# Designing a minibinder against a Marinobacterium ribosomal subunit interface protein

How can a small protein grip a site that offers strand backbone, nonpolar side chains and charged groups side by side? That is the problem posed by this ribosomal subunit interface protein from Marinobacterium, whose sequence here may represent a single domain. Backbone needs hydrogen-bond partners, nonpolar patches need cover, and charges need suitable neighbours.

Target sequence: MITAVMFRHGIENPEAMERIRSRLQRLESRSERIRRVDVVLDKVSYAGEPSLNYQCHISFRGTEKRDLDIYADKRQADMAIDDAFDRLNTALKSGLIRRMRKRR

Starting binder, 94 residues: NFEEAKRLFKELLKKAGVSEEIIEKGLEMEELPEEDESYVEVKLALPEKGEEKGEPEMATAIVFMKRKDWDKDLEEVVKNYFEAFMKLIEFANQ

In silico complex, binder last:
């Protein structure tokens, strides 16, 4: 599994990096069916919102030529990271099996 | 060899059009000590695209190269991680 992480707009910090690394290590230990996982953490603002949100984007590429993109927006970076990885794990459990059966 | 991997990564960055100033000031490579598995962290700090006056915000891209496969073919390993690294940067910047 190849992993890459990007922090945009100056938000790199050791706590967020360690949280991402921990999640990636757990993901790698579960399966060898993962070729690549990219994680981008960014600050985003929405029209009408007085405060910024953190967005965690996970780009997943499996051995079965499967691309998944998960976007999680939360007020805190650790929440965005956790939500994105939780959604990825859920999608890997059910979506992978369903997509194999629904493949044309 | 760590120094050779660093040299190769720098050369690939230059070939991809990254300025020498960005490479000299923004590229960091560091071995992460692990009992079973050794990683090299390659970090590149880039200014965000935005035409900012004054001090631009920075983007930081990081890839984690596993050292256990280096002895087989260092150039191929570095190229694979470099491609992953640049693809992330290009995707994030659009």
């Amino acid at each position: 599994m190849i992993t890459a992480v990007m922090f945009r707009h100056g938000i790199e910090n050791p706590e967020a990096m360690e949280r991402i690394r921990s999640r990636l290590q757990r993901l790698e230990s579960r399966s060898e069916r993962i070729r690549r996982v990219d994680v981008v953490l960014d600050k985003v603002s929405y029209a009408g919102e007085p405060s910024l949100n953190y967005q965690c984007h996970i780009s997943f590429r499996g051995t079965e030529k499967r691309d998944l993109d998960i976007y999680a927006d939360k007020r805190q970076a650790d929440m965005a990271i956790d939500d994105a990885f939780d959604r990825l794990n859920t999608a890997l459990k059910s979506g992978l099996i369903r997509r194999m059966r629904k493949r044309r | 060899n760590f120094e050779e991997a660093k040299r190769l990564f720098k050369e690939l960055l230059k070939k991809a059009g990254v300025s020498e100033e960005i490479i000299e000031k923004g590229l960091e490579m560091e071995e992460l000590p692990e009992e079973d598995e050794s990683y090299v962290e390659v970090k590149l700090a880039l200014p965000e695209k935005g035409e900012e006056k004054g001090e631009p915000e920075m983007a930081t891209a990081i890839v984690f190269m596993k050292r256990k496969d280096w002895d087989k073919d260092l150039e191929e390993v570095v190229k694979n991680y470099f491609e992953a690294f640049m693809k992330l940067i290009e995707f994030a910047n659009q």

The binder's third strand pairs with the target's first strand, and its third helix lies alongside. Each candidate makes substitutions in the binder and is compared with the baseline, the best design so far. All structures and outcomes here are model predictions, and experiments might show something different.

## 1. Thr60Asp+Ala61Ile

Problem: In the third strand, Thr60 pairs with target Phe7 through its backbone and rests against target Glu12, while Ala61 touches target Met6. What do an acid and a larger nonpolar group do here?

Solution: The rank stays about level. Backbone pairing and the Met6 contact persist, but target Glu12 loses both its contact with position 60 and its salt bridge to binder Lys43. New contacts, including a backbone hydrogen bond from binder Phe64 to target Thr3, may compensate.

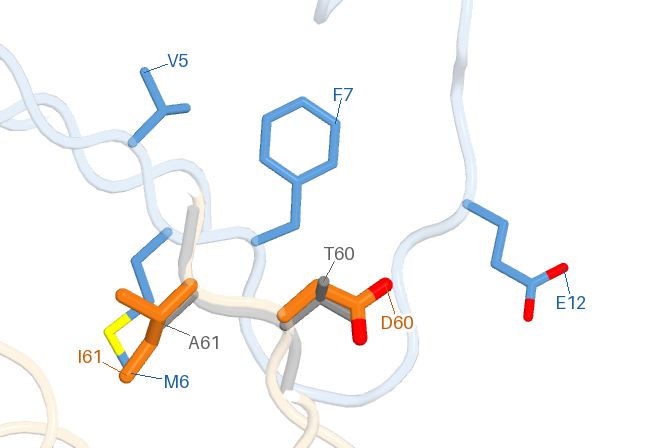
Thr60Asp+Ala61Ile near target Val5, Met6, Phe7 and Glu12, with old side chains gray, new ones orange and target residues blue. Dashes in these pictures mark polar contacts in a single prediction; the description keeps to bonds found in a majority of the models.

## 2. Ala61Met+Phe91Tyr

Problem: Ala61 meets target Met6, and Phe91, in the third helix, leans on target His57. What happens when both grow?

Solution: Computed binding hardly moves. Met61 still touches Met6, while Tyr91 hydrogen-bonds to His57 and contacts target Met6 and Val40. Both seem to fit without adding a net benefit.

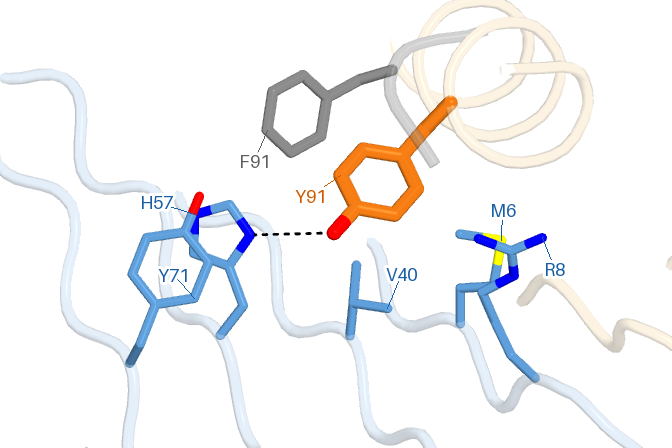
Phe91Tyr beside target Met6, Arg8, Val40, His57 and Tyr71.

## 3. Thr60Val+Ala61Gly

Problem: Thr60 lies against target Phe7 and Glu12, and Ala61 against target Met6. How does the strand respond to losing a hydroxyl and a methyl group?

Solution: This candidate ranks far lower, and the model cannot place it reliably on the target. Glycine's flexibility may loosen the pairing strand, although the valine could also contribute.

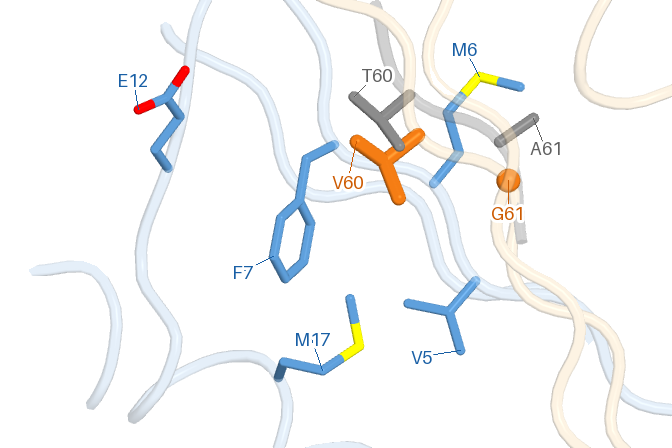
Thr60Val+Ala61Gly with target Val5, Met6, Phe7, Glu12 and Met17.

## 4. Tyr81Ile+Glu83Asp

Problem: In the third helix, Tyr81 covers target Ile2, and Glu83 grazes target Arg36. What follows from shortening both?

Solution: The modelled interaction gets weaker. Ile81 scarcely reaches Ile2, and Asp83 remains marginal. Lost cover over a nonpolar residue is a plausible cause, though aspartate also suits helices less well than glutamate.

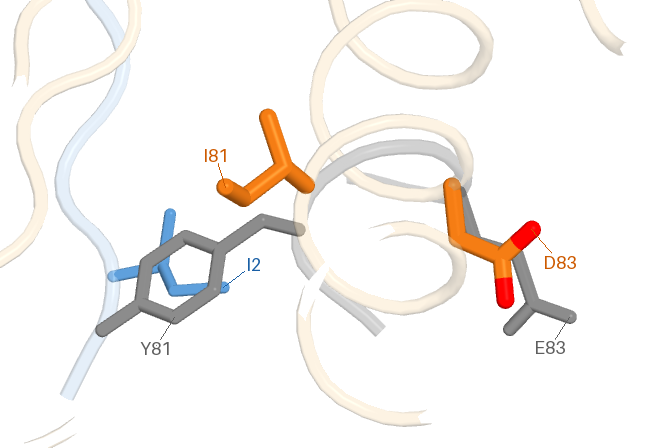
Tyr81Ile+Glu83Asp near target Ile2.

## 5. Glu48Tyr+Phe91Tyr

Problem: Loop residue Glu48 lies against target Arg8 and His9, forming a salt bridge with the first and a hydrogen bond to the backbone of the second. Phe91 touches target His57. How does tyrosine fare at both positions?

Solution: Computed binding drops sharply. Tyr48 keeps the hydrogen bond and still touches Arg8, but cannot form the salt bridge. Tyr91 hydrogen-bonds to His57, as in candidate 2, where it was tolerated, so suspicion falls on the missing charge at position 48.

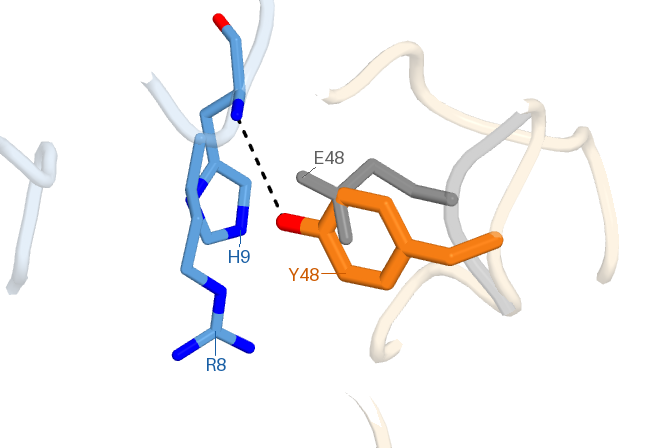
Glu48Tyr beside target Arg8 and His9.

## 6. Ala59Ile+Ala84Val

Problem: Strand residue Ala59 skims target Met6, Phe7 and Arg8, while helix residue Ala84 has a backbone hydrogen bond with target Arg36. What does added bulk do?

Solution: The design is less likely to bind, by the model. Ile59 reaches Met6 and Val84 meets target Ile2 and Arg36, but the Ala84 hydrogen bond goes, as do binder Glu48's packing and hydrogen bond at target Arg8 and His9. The branched side chains may nudge the partners out of alignment.

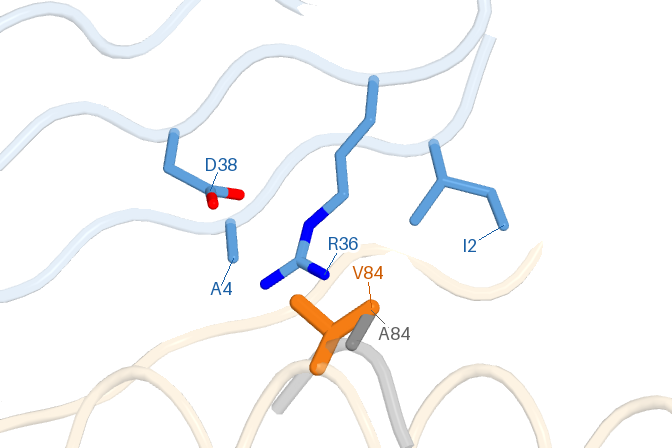
Ala84Val among target Ile2, Ala4, Arg36 and Asp38.

## 7. Leu32Val+Phe85Tyr

Problem: Leu32, in the first strand, only brushes target Arg21, and Phe85, in the third helix, only brushes target Arg36. How much do they matter?

Solution: The rank falls a long way, and no dependable bound arrangement emerges. Such faint contacts do not explain this. One or both residues may instead support the binder's own fold.

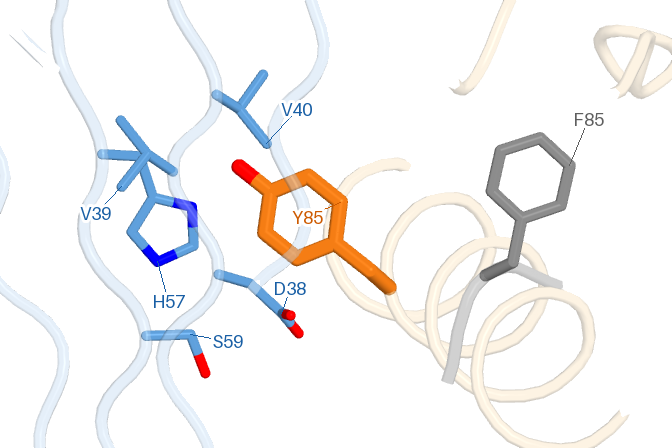
Phe85Tyr, overlaid on the baseline's pose, near target Asp38, Val39, Val40, His57 and Ser59.

## 8. Glu48Asp+Ala61Val

Problem: Glu48 engages target Arg8 and His9, and Ala61 touches target Met6. What comes of a shorter acid and a branched strand residue?

Solution: Predicted binding is essentially unchanged. Asp48 retains the salt bridge and the hydrogen bond to the His9 backbone, and Val61 still meets Met6. Binder Phe91 and Ala92 lose contacts while others form. Charge appears to matter more than length at position 48.

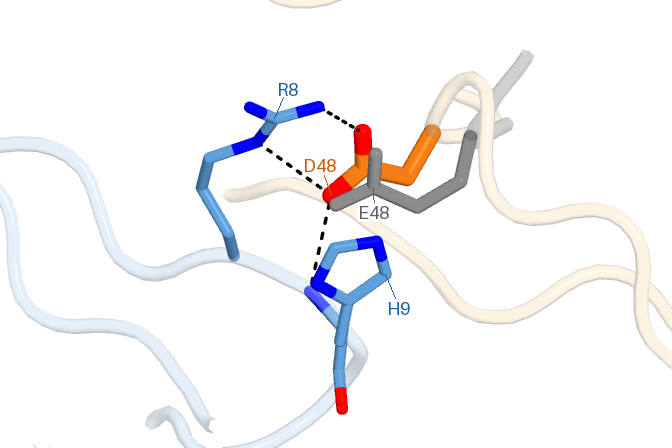
Glu48Asp next to target Arg8 and His9.

## 9. Lys87Arg+Leu88Gln

Problem: In the third helix, Lys87 sits against the like-charged target Arg36, and Leu88 covers target Ala4, Val5, Met6 and Asp38. What do arginine and an amide change?

Solution: The candidate ranks alongside the baseline. Arg87 preserves the like-charge pairing. Gln88 keeps most of the packing and hydrogen-bonds to the backbone of target Ala4 and Val39, which may repay the cost of burying a polar group.

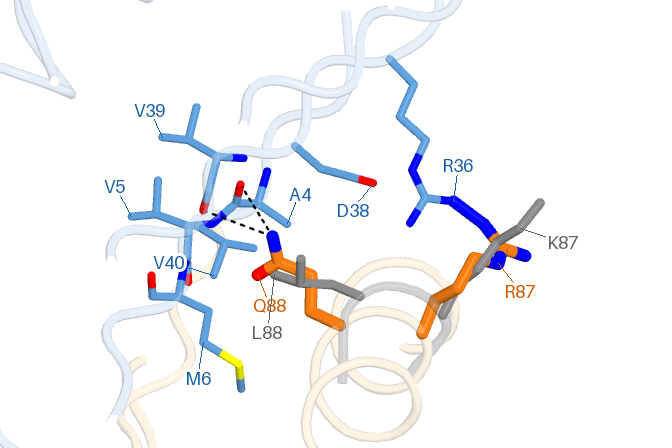
Lys87Arg+Leu88Gln with target Ala4, Val5, Met6, Arg36, Asp38, Val39 and Val40.

## 10. Glu34Arg+Ile89Met

Problem: Loop residue Glu34 forms a salt bridge with target Arg21, and helix residue Ile89 grazes target Met6. What does a charge reversal do, together with a nonpolar swap?

Solution: The modelled interaction holds steady. Arg34 lies near Arg21 and rests on target Gln25, while Met89 stays peripheral. The salt bridge seems dispensable, perhaps because a loop can adjust and other contacts form.

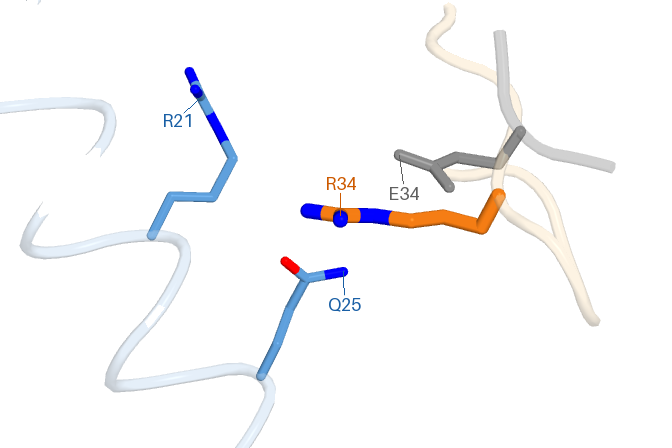
Glu34Arg beside target Arg21 and Gln25.

## 11. Glu90Lys+Phe91Lys

Problem: Glu90 has no lasting target contact, while Phe91 leans on target His57. What if both become lysine?

Solution: No clear shift in rank results. Neither lysine holds on to the target, and binder Ala92 now packs against target Arg8. The ring at position 91 apparently contributes little that cannot be replaced.

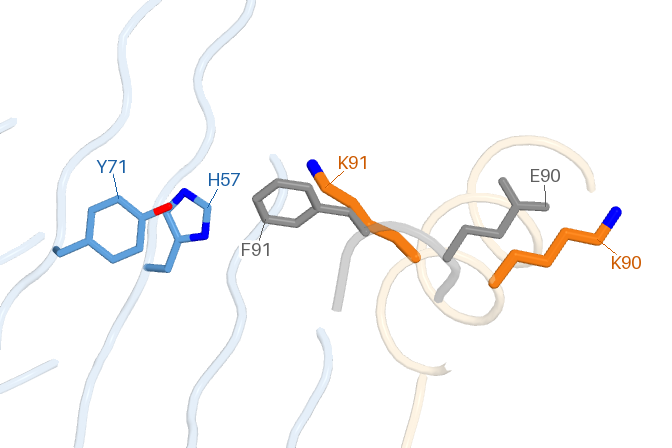
Glu90Lys+Phe91Lys near target His57 and Tyr71.

## 12. Glu48Asp+Asn80Gln

Problem: Glu48 pairs with target Arg8 and His9, and helix residue Asn80 just reaches target Ile2. What happens when the first shortens and the second lengthens?

Solution: Computed binding stays much the same. Asp48 again keeps the salt bridge and hydrogen bond, and Gln80 makes no lasting contact. Either acid seems to satisfy Arg8.

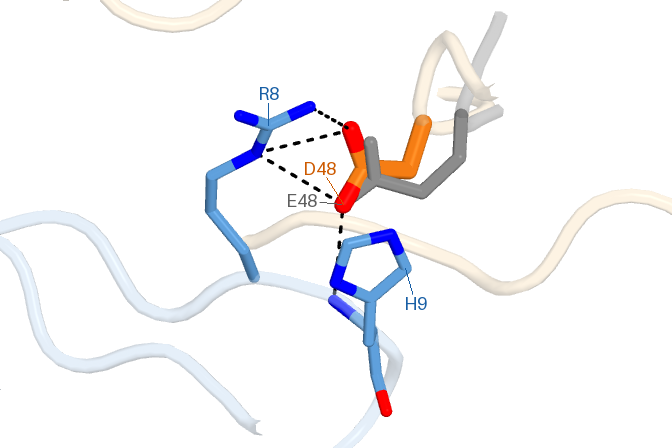
Glu48Asp alongside target Arg8 and His9.

## 13. Glu34Gln+Glu48Lys

Problem: Glu34 and Glu48 form salt bridges with target Arg21 and Arg8, respectively. What follows when one turns neutral and the other positive?

Solution: The pair is expected to reduce affinity greatly. Gln34 only skims target Gln25, Lys48 puts a positive charge beside Arg8, and binder Ala92 loses its backbone hydrogen bond to Arg8. Since candidate 10 tolerated losing the Arg21 bridge, position 48 is the likelier cause.

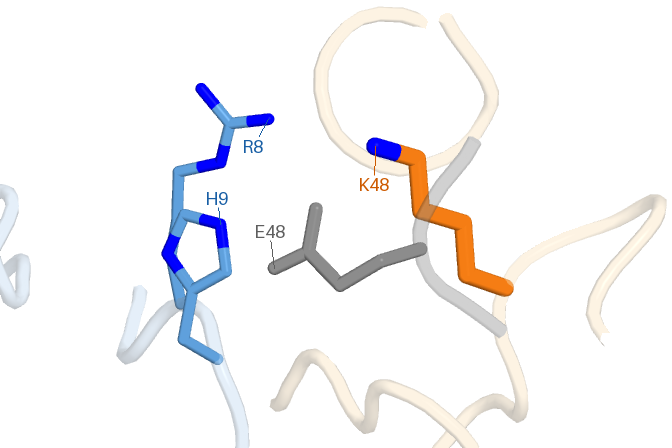
Glu48Lys with target Arg8 and His9.

## 14. Ala61Pro+Tyr81Pro

Problem: Ala61 touches target Met6 from the strand, and Tyr81 covers target Ile2 from the helix. What does proline do in these settings?

Solution: The design ranks far below the baseline, with no trustworthy docked structure. Proline lacks a backbone NH and restricts the chain's shape, so it probably disturbs the strand, the helix or both.

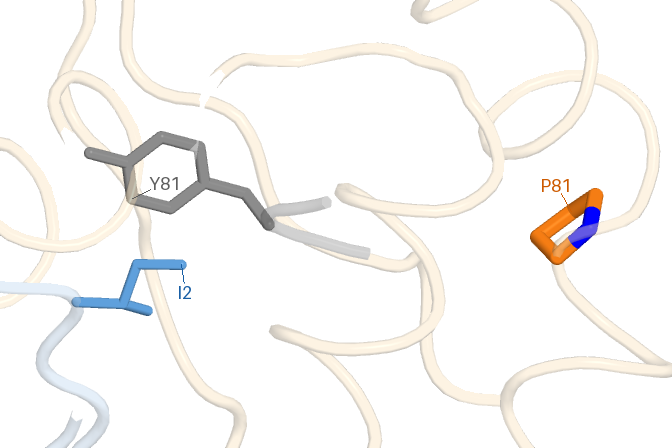
Tyr81Pro, overlaid on the baseline's pose, near target Ile2.

## 15. Asn1Met+Glu41Gln

Problem: Neither Asn1, at the start of the chain, nor Glu41, in the second strand, stays in contact with the target. What effect does replacing them have?

Solution: The candidate ranks higher and becomes the baseline, so both substitutions carry forward. Neither new residue makes a lasting target contact. Binder Glu57 gains a salt bridge to target Lys43, and binder Ile62 packs against target Val5. Both contacts also appear in candidates that do not improve, so the cause remains unclear.

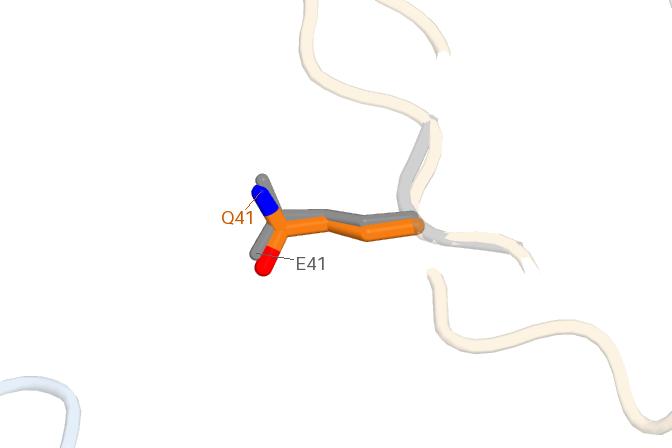
Glu41Gln, with no target residue close enough to be drawn.

## 16. Phe64Tyr+Ile89Leu

Problem: In the new baseline, strand residue Phe64 pairs with the backbone of target Thr3 and lies against Met17 and Arg21 of a target helix. Ile89 grazes target Met6. What do a hydroxyl and a leucine bring?

Solution: Computed binding goes down. Tyr64 keeps Arg21 but loses Met17 and the Thr3 pairing, while Leu89 stays marginal. Binder Thr60 also loses a hydrogen bond to target Glu12. The hydroxyl may shift the ring away from its nonpolar partner.

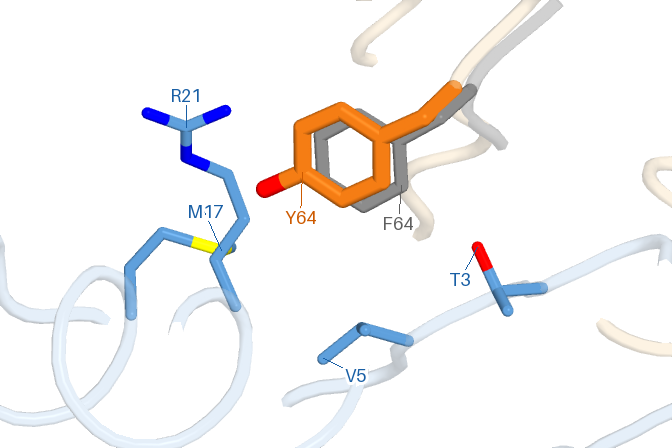
Phe64Tyr among target Thr3, Val5, Met17 and Arg21.

## 17. Val63Ile+Phe64Gly

Problem: Val63 touches target Ala4, and Phe64 engages target Thr3, Met17 and Arg21. What happens when one grows and the other loses its side chain?

Solution: By the model, binding becomes less likely. Ile63 still meets Ala4, but Gly64 only brushes Thr3, and binder Ile62 slips off target Val5. Removing the ring probably uncovers the target helix and loosens the strand.

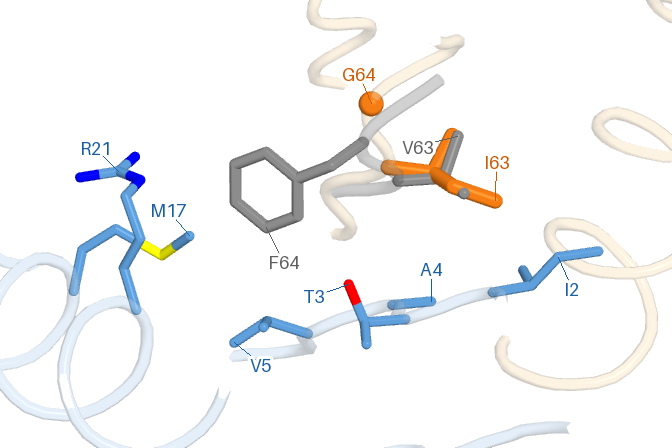
Val63Ile+Phe64Gly with target Ile2, Thr3, Ala4, Val5, Met17 and Arg21.

## 18. Lys87Asn+Leu88Met

Problem: Lys87 lies against the positive target Arg36, and Leu88 spans target Ala4, Val5, Met6 and Asp38. How do a neutral amide and an unbranched chain compare?

Solution: The modelled interaction gets stronger, and both substitutions join the baseline. Asn87 hardly reaches Arg36, Met88 keeps all of leucine's partners, and binder Ala92 gains contact with target Val40. Relief of charge repulsion would fit the unchanged rank with Arg87 in candidate 9, but methionine's flexibility may help too, and neither is tested alone.

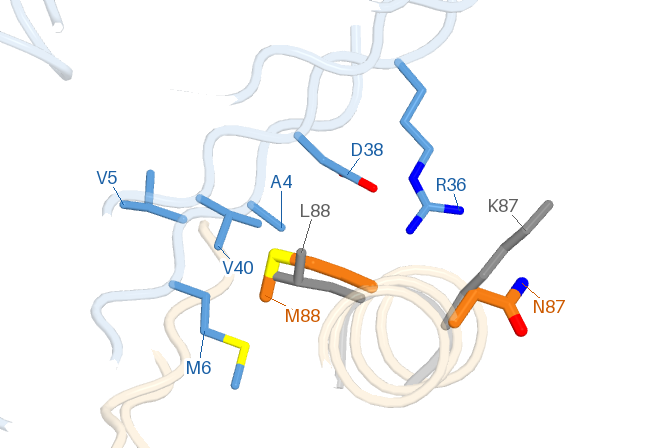
Lys87Asn+Leu88Met near target Ala4, Val5, Met6, Arg36, Asp38 and Val40.

## 19. Phe64Gln+Ile89Leu

Problem: Phe64 pairs with target Thr3 and covers target Met17 and Arg21, while Ile89 skims target Met6. What do glutamine and leucine do here?

Solution: Predicted affinity falls steeply, so the baseline stands. Gln64 still touches Met17 and Arg21, but the Thr3 pairing goes, along with contacts to target Val5, Glu12 and Val40. Leu89 remains peripheral. A polar amide seems a poor match for Met17, although Ile89Leu, shared with candidate 16, may contribute to both losses.

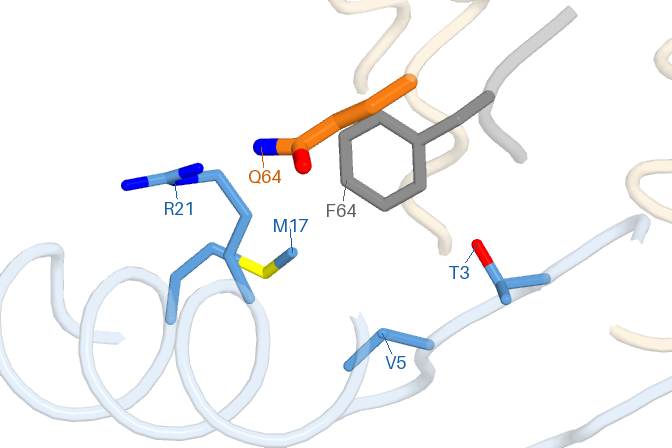
Phe64Gln beside target Thr3, Val5, Met17 and Arg21.

## What the predictions favor

The best design is candidate 18, which carries Asn1Met+Glu41Gln+Lys87Asn+Leu88Met. It ranks far above the starting binder, and the model is confident of its interface.

Final sequence: MFEEAKRLFKELLKKAGVSEEIIEKGLEMEELPEEDESYVQVKLALPEKGEEKGEPEMATAIVFMKRKDWDKDLEEVVKNYFEAFMNMIEFANQ

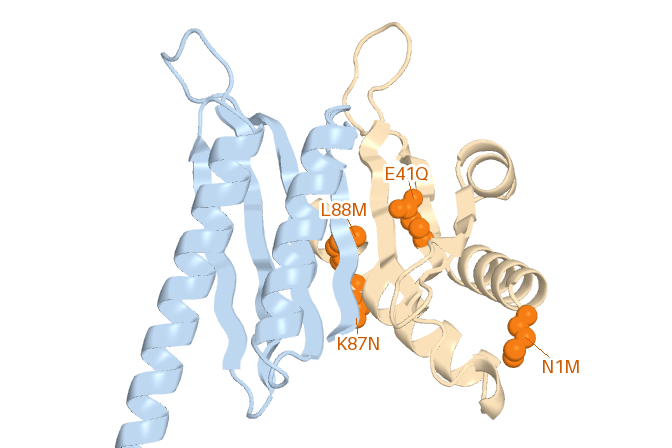
The final complex, with the target pale blue, the binder pale orange and side chains that differ from the start as orange spheres.

The predictions favor an intact edge strand, with binder positions 58, 60, 62 and 64 pairing with the backbone of target Gly10, Phe7, Val5 and Thr3. Nonpolar cover completes that grip: Ile62 on target Val5, Phe7 and Met17, Phe64 on target Met17 and Arg21, and Tyr81 on target Ile2. Binder position 48 needs an acid, glutamate or aspartate, facing target Arg8. The best design also has a neutral residue at 87 beside target Arg36, together with methionine at 88 across the target's first strand.

Binder positions 34, 90 and 91 appear permissive, and 61 accepts several nonpolar side chains. Because substitutions come in pairs, individual blame is uncertain. Still, the predictions argue against glycine or proline in the pairing strand, proline in the third helix, a non-acidic residue at 48, replacing Phe64, enlarging Ala59 and Ala84 together, and changing Leu32 and Phe85 together.